The binder covers a patch of its target made of a short helix, the loops and strands around it, and an exposed strand near the C-terminus. The target is a DUF5666 domain-containing protein from an unclassified Butyrivibrio, possibly just one domain of it, and the binder is a 93-residue minibinder.

Target sequence: MIICGRVEGKIIVADNTVMYNVLQGQEKHHVRSVGRQAAKDAIFLREGQSIEVQGSTEDKMLLAQESKIDIRRIKSGE

Starting binder: SGNRIAFEVEYPGGSVSKIEIDIDPSDKTRALVRIKNSKDELVIQSDGLVKQLSPNVVRVTFRFGNVRVILDITRDPVTRDVTKLKPEFQDLN

All structures and binding changes here are computed, not measured. Each candidate edits the incumbent, the best binder so far, and is compared with it.

Problem: Is Asp91 to Asn predicted to weaken the interaction with the target?

Solution: No, the modelled interaction is essentially unaffected. Asp91, on the binder's last strand, forms a salt bridge with the target's Arg36. Neutral Asn loses the bridge but still rests against the arginine, so this charge pair appears dispensable. The starting binder remains the incumbent.

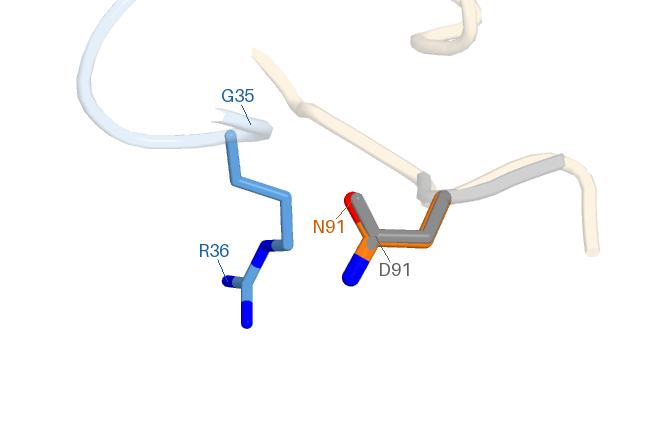
Asp91 to Asn beside the target's Gly35 and Arg36, with the old side chain gray, the new one orange and target residues blue. Each close-up shows one of several predicted models, with close polar atoms joined by dashes; a bond that most other predictions lack is treated as absent in the text.

Problem: In the model, does Lys36 to Trp undermine what the incumbent does well?

Solution: Yes, predicted binding falls, and the edit is dropped. Either residue on the third strand only grazes the target's Arg46. Elsewhere, the binder's Ser17 loses its hydrogen bond to the backbone of target Ile43, while Lys39 gains a salt bridge to target Glu47. These mixed changes give no clear cause.

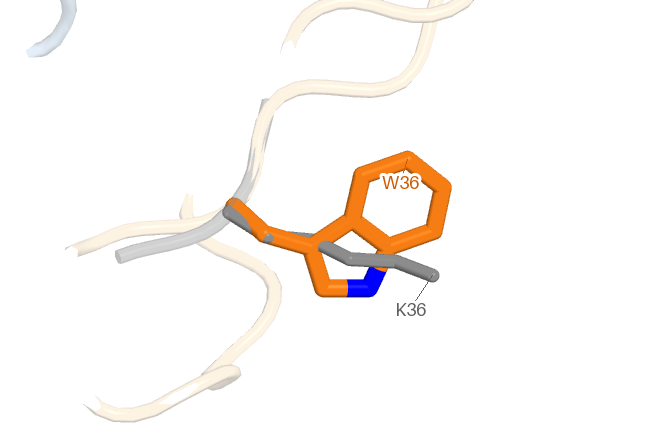
Lys36 to Trp, with no target residue near enough to draw.

Problem: Does Val9 to Ala tighten or loosen the modelled complex?

Solution: Neither, so Val9 stays. From the first strand, the smaller Ala still reaches the target's Ile71, although the binder's Pro12 leaves target Asp70. A methyl group seems to be enough here.

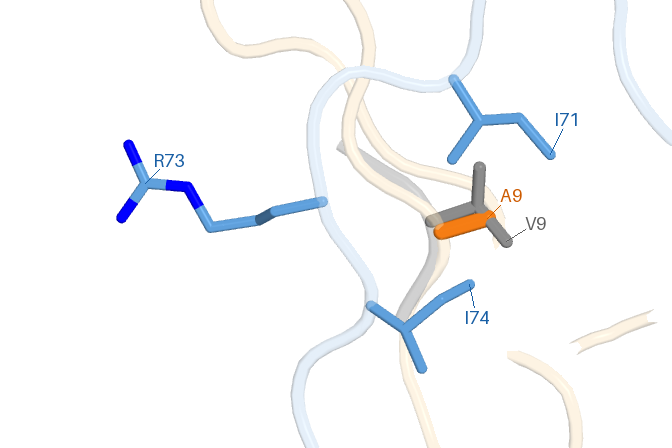
Val9 to Ala among the target's Ile71, Arg73 and Ile74.

Problem: Determine whether predicted binding rises after Val9 to Tyr.

Solution: No, it stays flat, and Val9 is again retained. The ring adds the target's Phe44 and Ile74 to the existing Ile71 contact. However, the binder's Tyr11 loses its packing on Phe44, and Glu10 its salt bridge to target Arg72. Gains and losses may cancel.

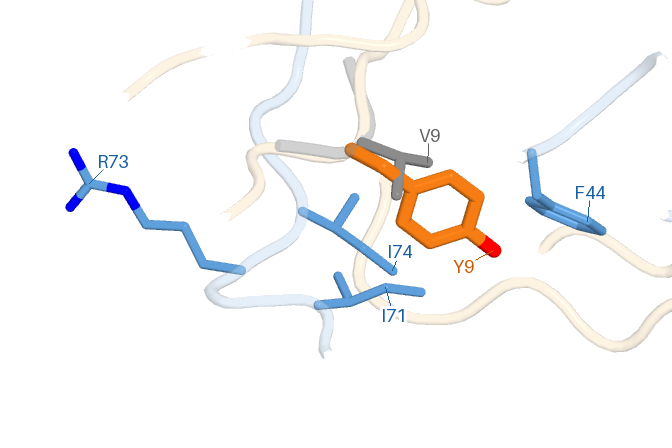
Val9 to Tyr with the target's Phe44, Ile71, Arg73 and Ile74.

Problem: Summarise the predicted consequence of Leu71 to Phe, Phe89 to Tyr and Gln90 to Glu together.

Solution: Computed binding is about the same, and the set is not adopted. Phe71, on the sixth strand, reaches the target's Ile43, which Leu did not steadily touch. Tyr89, on the last strand, gives up Ile43 but keeps target Arg36, Ala39 and Lys40. Position 90 remains peripheral. A flat total cannot tell us what each edit does alone.

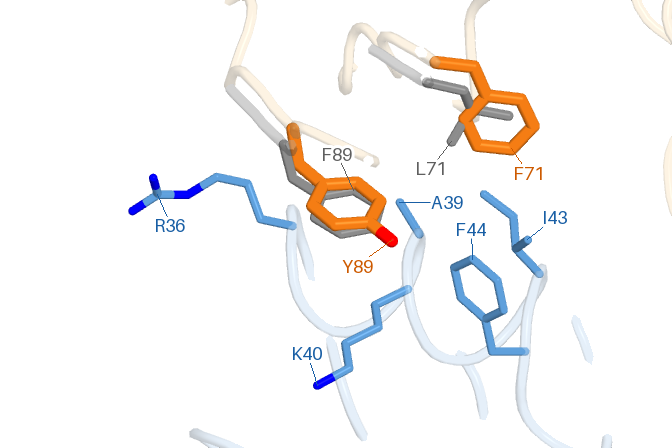
Phe89 to Tyr and Leu71 to Phe with the target's Arg36, Ala39, Lys40, Ile43 and Phe44.

Problem: Is it true that Asn66 to Tyr would leave predicted binding unaffected?

Solution: Yes, essentially, and Asn66 stays. This loop residue hydrogen-bonds to the target's Asn16 through its own backbone, which Tyr does equally well. The ring adds packing on Asn16 without apparent benefit.

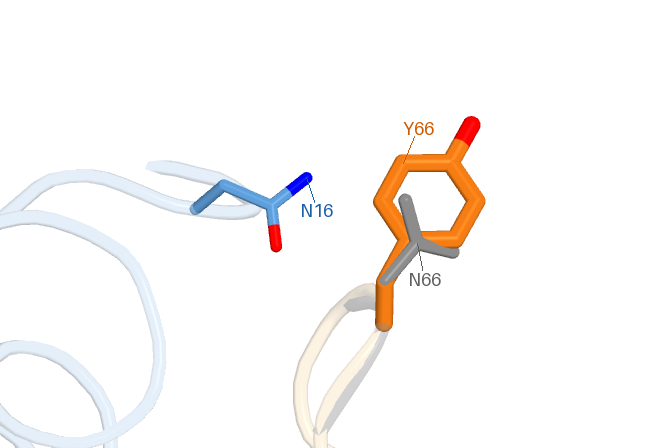
Asn66 to Tyr next to the target's Asn16.

Problem: Is Phe64 to Asn expected to weaken the interaction?

Solution: Yes, the predicted interaction weakens sharply, and the edit is rejected. Phe64, on the fifth strand, lies against the target's Val13, Asp15, Ala38, Ala39 and Ala42. With Asn, the model cannot place the binder reliably, so no new contacts can be described. A small polar amide probably cannot replace a ring on this largely hydrophobic surface.

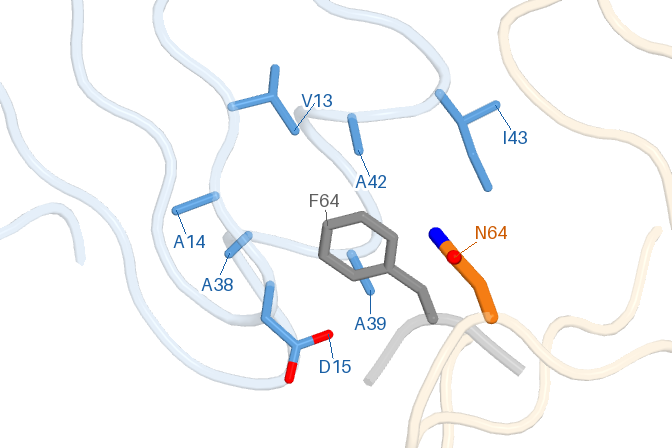
Phe64 to Asn facing the target's Val13, Asp15, Ala38, Ala39, Ala42 and Ile43.

Problem: Does Tyr11 to Phe undermine the incumbent's modelled hold on the target?

Solution: No, it keeps pace, without displacing the incumbent. Removing the hydroxyl from this first-strand residue costs a hydrogen bond to the backbone of target Phe44, and the contact with Arg46 goes too. The ring still packs against the target's Phe44, Gln49, Ile69 and Ile71, suggesting that it matters more than the hydroxyl.

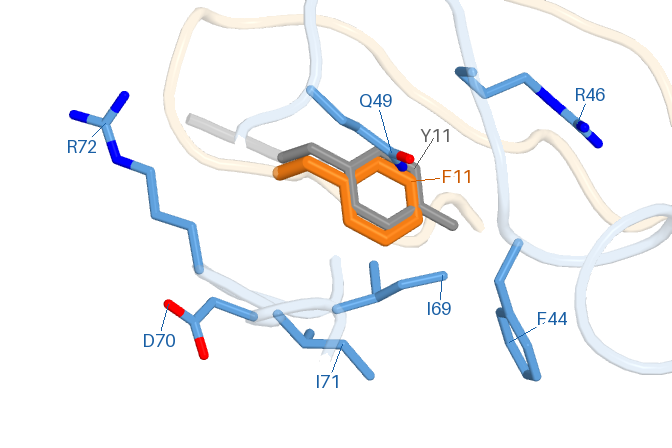
Tyr11 to Phe among the target's Phe44, Arg46, Gln49, Ile69 and Ile71.

Problem: In the computed complex, does Thr83 to Arg tighten or loosen the fit?

Solution: Neither, and Thr83 remains. Both side chains, on the last strand, merely brush the target's Ile74. The added charge finds no target partner.

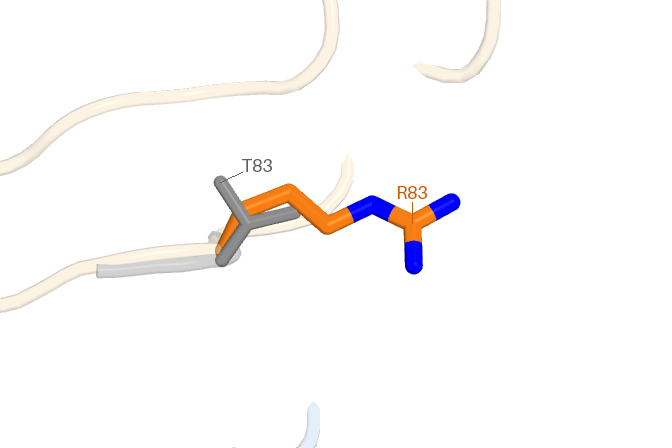
Thr83 to Arg, with no target residue within drawing range.

Problem: Determine whether predicted binding rises after Glu10 to Phe, Phe64 to Leu and Phe89 to Met.

Solution: No, it falls, and the set is discarded. Phe10 preserves the first strand's backbone hydrogen bonds to the target's Arg72 and Arg73 but cannot form Glu's salt bridges. Leu64 touches only target Ala39 and Ile43, abandoning most of the ring's footprint. Met89 keeps the same neighbours as Phe. The first two changes are plausible causes, but neither is isolated here.

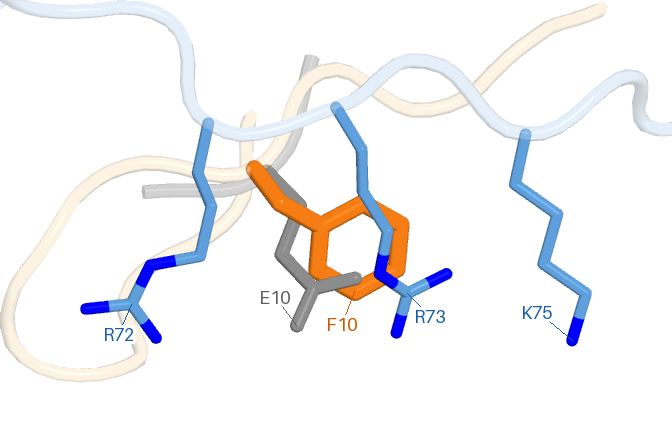
Glu10 to Phe against the target's Arg72, Arg73 and Lys75.

Problem: Summarise the computed binding consequence of Gln90 to Arg.

Solution: Binding is predicted to be unaltered, so Gln90 stays. Like Gln and the earlier Glu, Arg hardly meets the target's Arg36, which probably explains why charge matters little here.

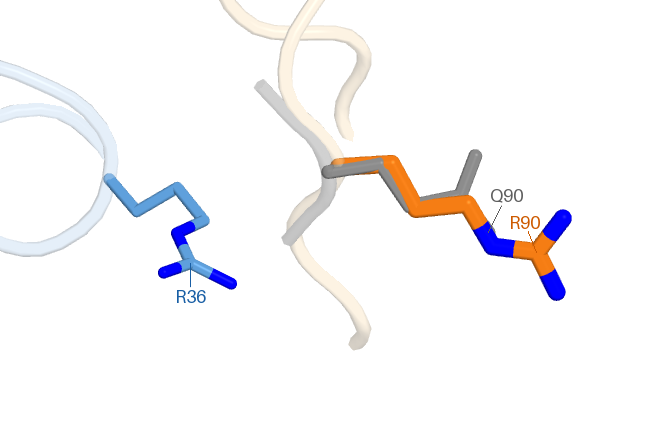
Gln90 to Arg near the target's Arg36.

Problem: Is it true that Ile44 to Val would leave modelled binding unaffected?

Solution: No, it is predicted to drop, and Ile44 is kept. From the fourth strand, Ile packs against the target's Ala42 and Ile43, whereas Val, one carbon shorter, scarcely reaches Ile43. The binder's Phe64 also loses target Val13, and Ser17 its hydrogen bond to Ile43. That extra reach seems to help seat the binder on the helix.

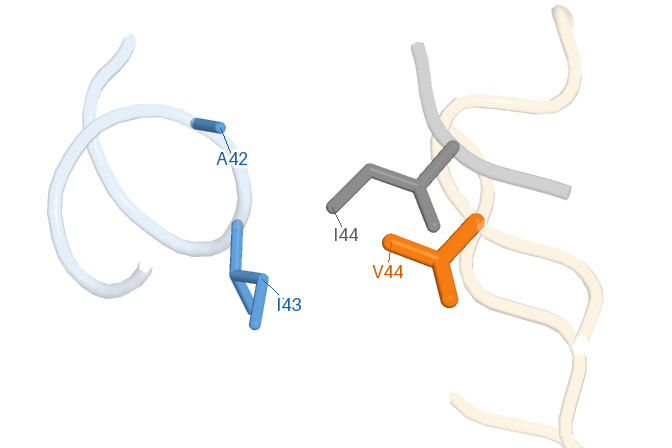
Ile44 to Val opposite the target's Ala42 and Ile43.

Problem: Does Phe89 to Tyr, on its own, weaken the predicted interaction?

Solution: No, the modelled interaction tightens, and this candidate becomes the incumbent. Tyr keeps the target's Arg36, Ala39 and Lys40 and lets go of Ile43. A hydroxyl may suit those charged neighbours, but no new hydrogen bond appears, so the contacts leave the gain unexplained. The companion edits at 71 and 90 apparently masked it earlier.

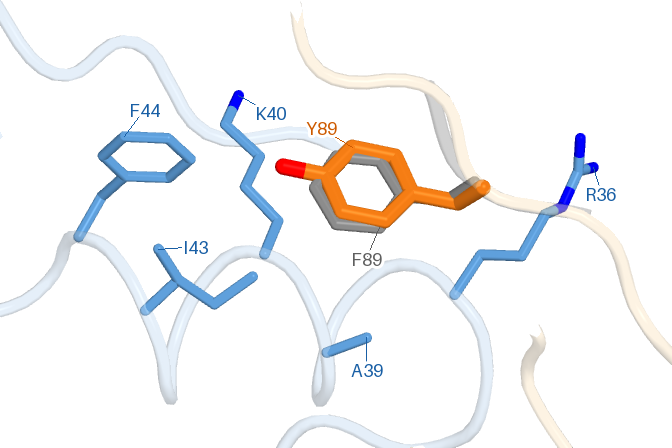
Phe89 to Tyr along the target's Arg36, Ala39, Lys40, Ile43 and Phe44.

Problem: Is Val16 to Gly predicted to undermine the incumbent's binding?

Solution: Yes, it does in the model, so Val16 stays. This second-strand position has little contact with the target's Arg46 either way. But neighbouring Ser17 loses its hydrogen bond to Arg46, and Glu10 its salt bridge to target Arg72. Val favours strands, and flexible Gly may unsettle this one.

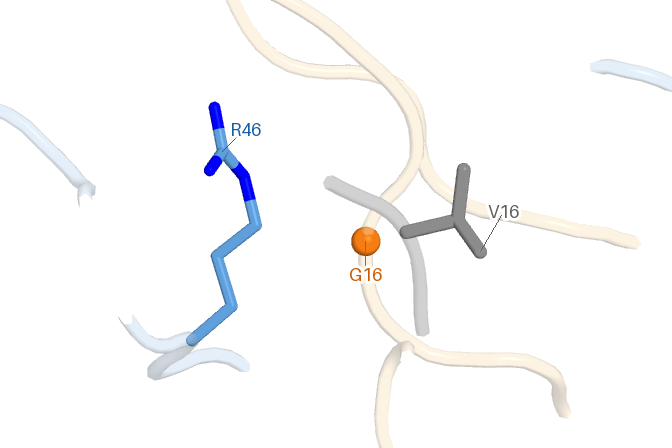
Val16 to Gly near the target's Arg46.

Problem: In the model, does Lys39 to Phe tighten or loosen the complex?

Solution: It tightens the predicted complex, and Phe39 joins Tyr89 in the incumbent. Lys, in a binder loop, only skims the target's Glu47, and Phe makes no lasting target contact. The contacts do not account for the improvement.

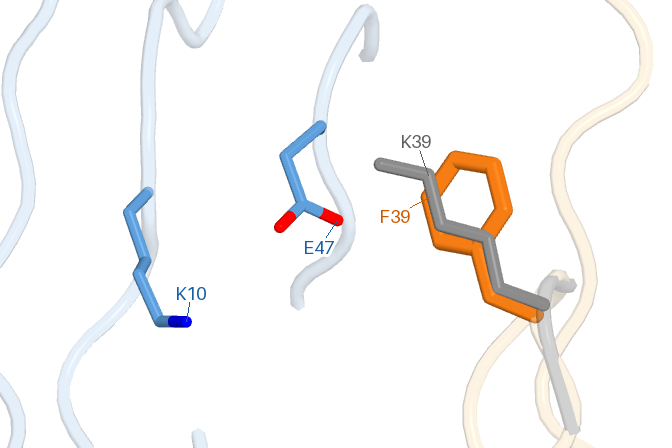
Lys39 to Phe with the target's Lys10 and Glu47.

Problem: Determine whether computed binding rises after Ile35 to Arg.

Solution: No, it stays level, and Ile35 is retained. Ile, on the third strand, packs against the target's Ile43. Arg keeps that contact and hydrogen-bonds to the backbone of target Ala42, Ile43 and Leu45, as suits a positive group at a helix's C-terminal end. Meanwhile, the binder's Ser17 loses its bond to Ile43 and Tyr11 sheds some packing, perhaps offsetting the gain.

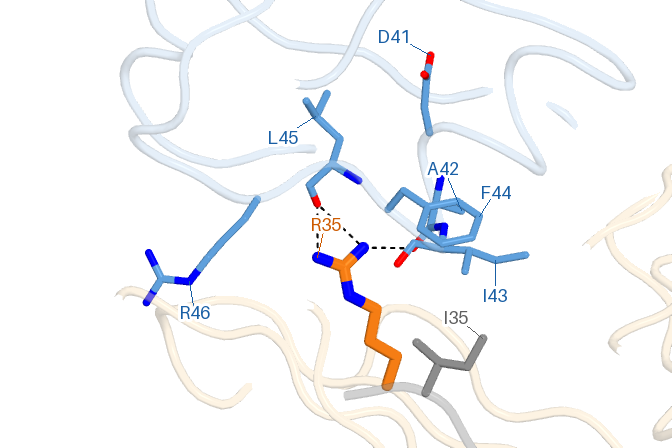
Ile35 to Arg beside the target's stretch from Asp41 to Arg46.

Problem: Summarise the predicted effect of Glu10 to Arg on binding.

Solution: Modelled binding is reduced, so Glu10 stays. In the incumbent, it forms salt bridges with the target's Arg72, Arg73 and Lys75. Arg preserves the backbone pairing but loses those bridges and puts positive charge near Lys75. Together with the earlier Phe10 candidate, this suggests that the basic patch prefers an acid.

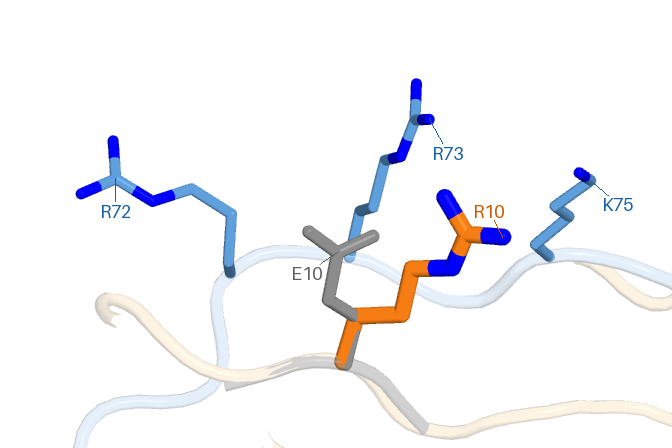
Glu10 to Arg facing the target's Arg72, Arg73 and Lys75.

Problem: Is it true that Tyr11 to Phe, Gly13 to Asn and Ser38 to Thr together would leave predicted binding unaffected?

Solution: No, it is predicted to rise, and all three edits are kept. Phe11 retains Tyr's packing without its hydrogen bond. In the following loop, Gly13 had no stable target contact, but Asn hydrogen-bonds to the backbone of target Glu47 and Gly48 and packs against Gly48 and Gln49. Loop position 38 stays clear of the target, while the binder's Ser15, Val16 and Lys36 now engage target Arg46. Asn13 is a tempting explanation, especially as Phe11 alone was neutral earlier, but no candidate isolates it.

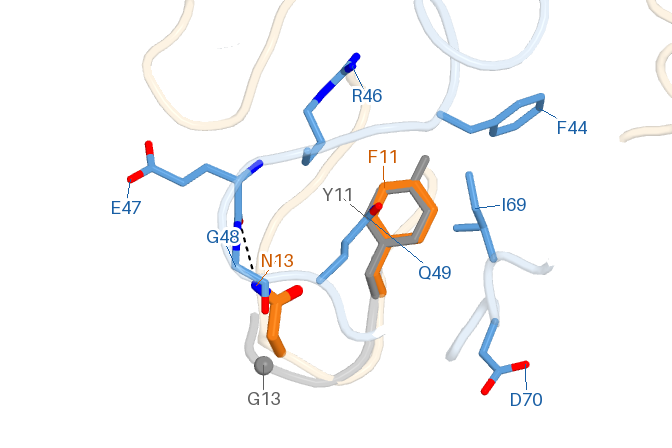
Tyr11 to Phe and Gly13 to Asn with the target's Phe44, Arg46, Glu47, Gly48, Gln49 and Ile69.

That candidate is the best overall, with a confidently modelled interface and far better predicted binding than the start. It carries Tyr11 to Phe, Gly13 to Asn, Ser38 to Thr, Lys39 to Phe and Phe89 to Tyr.

Final binder: SGNRIAFEVEFPNGSVSKIEIDIDPSDKTRALVRIKNTFDELVIQSDGLVKQLSPNVVRVTFRFGNVRVILDITRDPVTRDVTKLKPEYQDLN

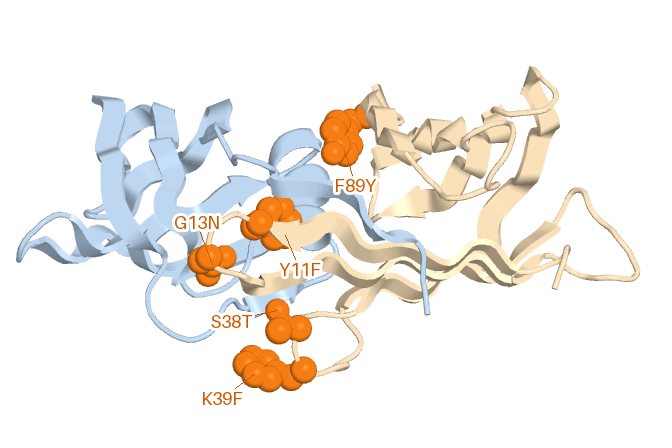
The whole final complex, with the target pale blue, the binder pale orange and the changed side chains as orange spheres.

So what does this target want? The predictions favour a first strand that pairs, backbone to backbone, with the target's Arg72 to Gly77, and an acid at binder position 10 facing the basic side chains there. Against the target's helix, they favour a large hydrophobic ring at binder position 64, the full reach of Ile at 44, and Tyr at 89. Binder position 11 suits either Tyr or Phe near target Phe44 and Ile71. The best model also has Asn13 bonding to the target's backbone at Glu47 and Gly48, and Phe39, whose benefit remains unexplained.

Binder positions 9, 35, 66, 83, 90 and 91 tolerate the edits tried, and extra contacts alone do not ensure better predicted binding. The models argue against a small polar residue at 64, positive charge at 10, shortening Ile44, Gly at 16 and Trp at 36, even though those last two positions hardly touch the target when edited.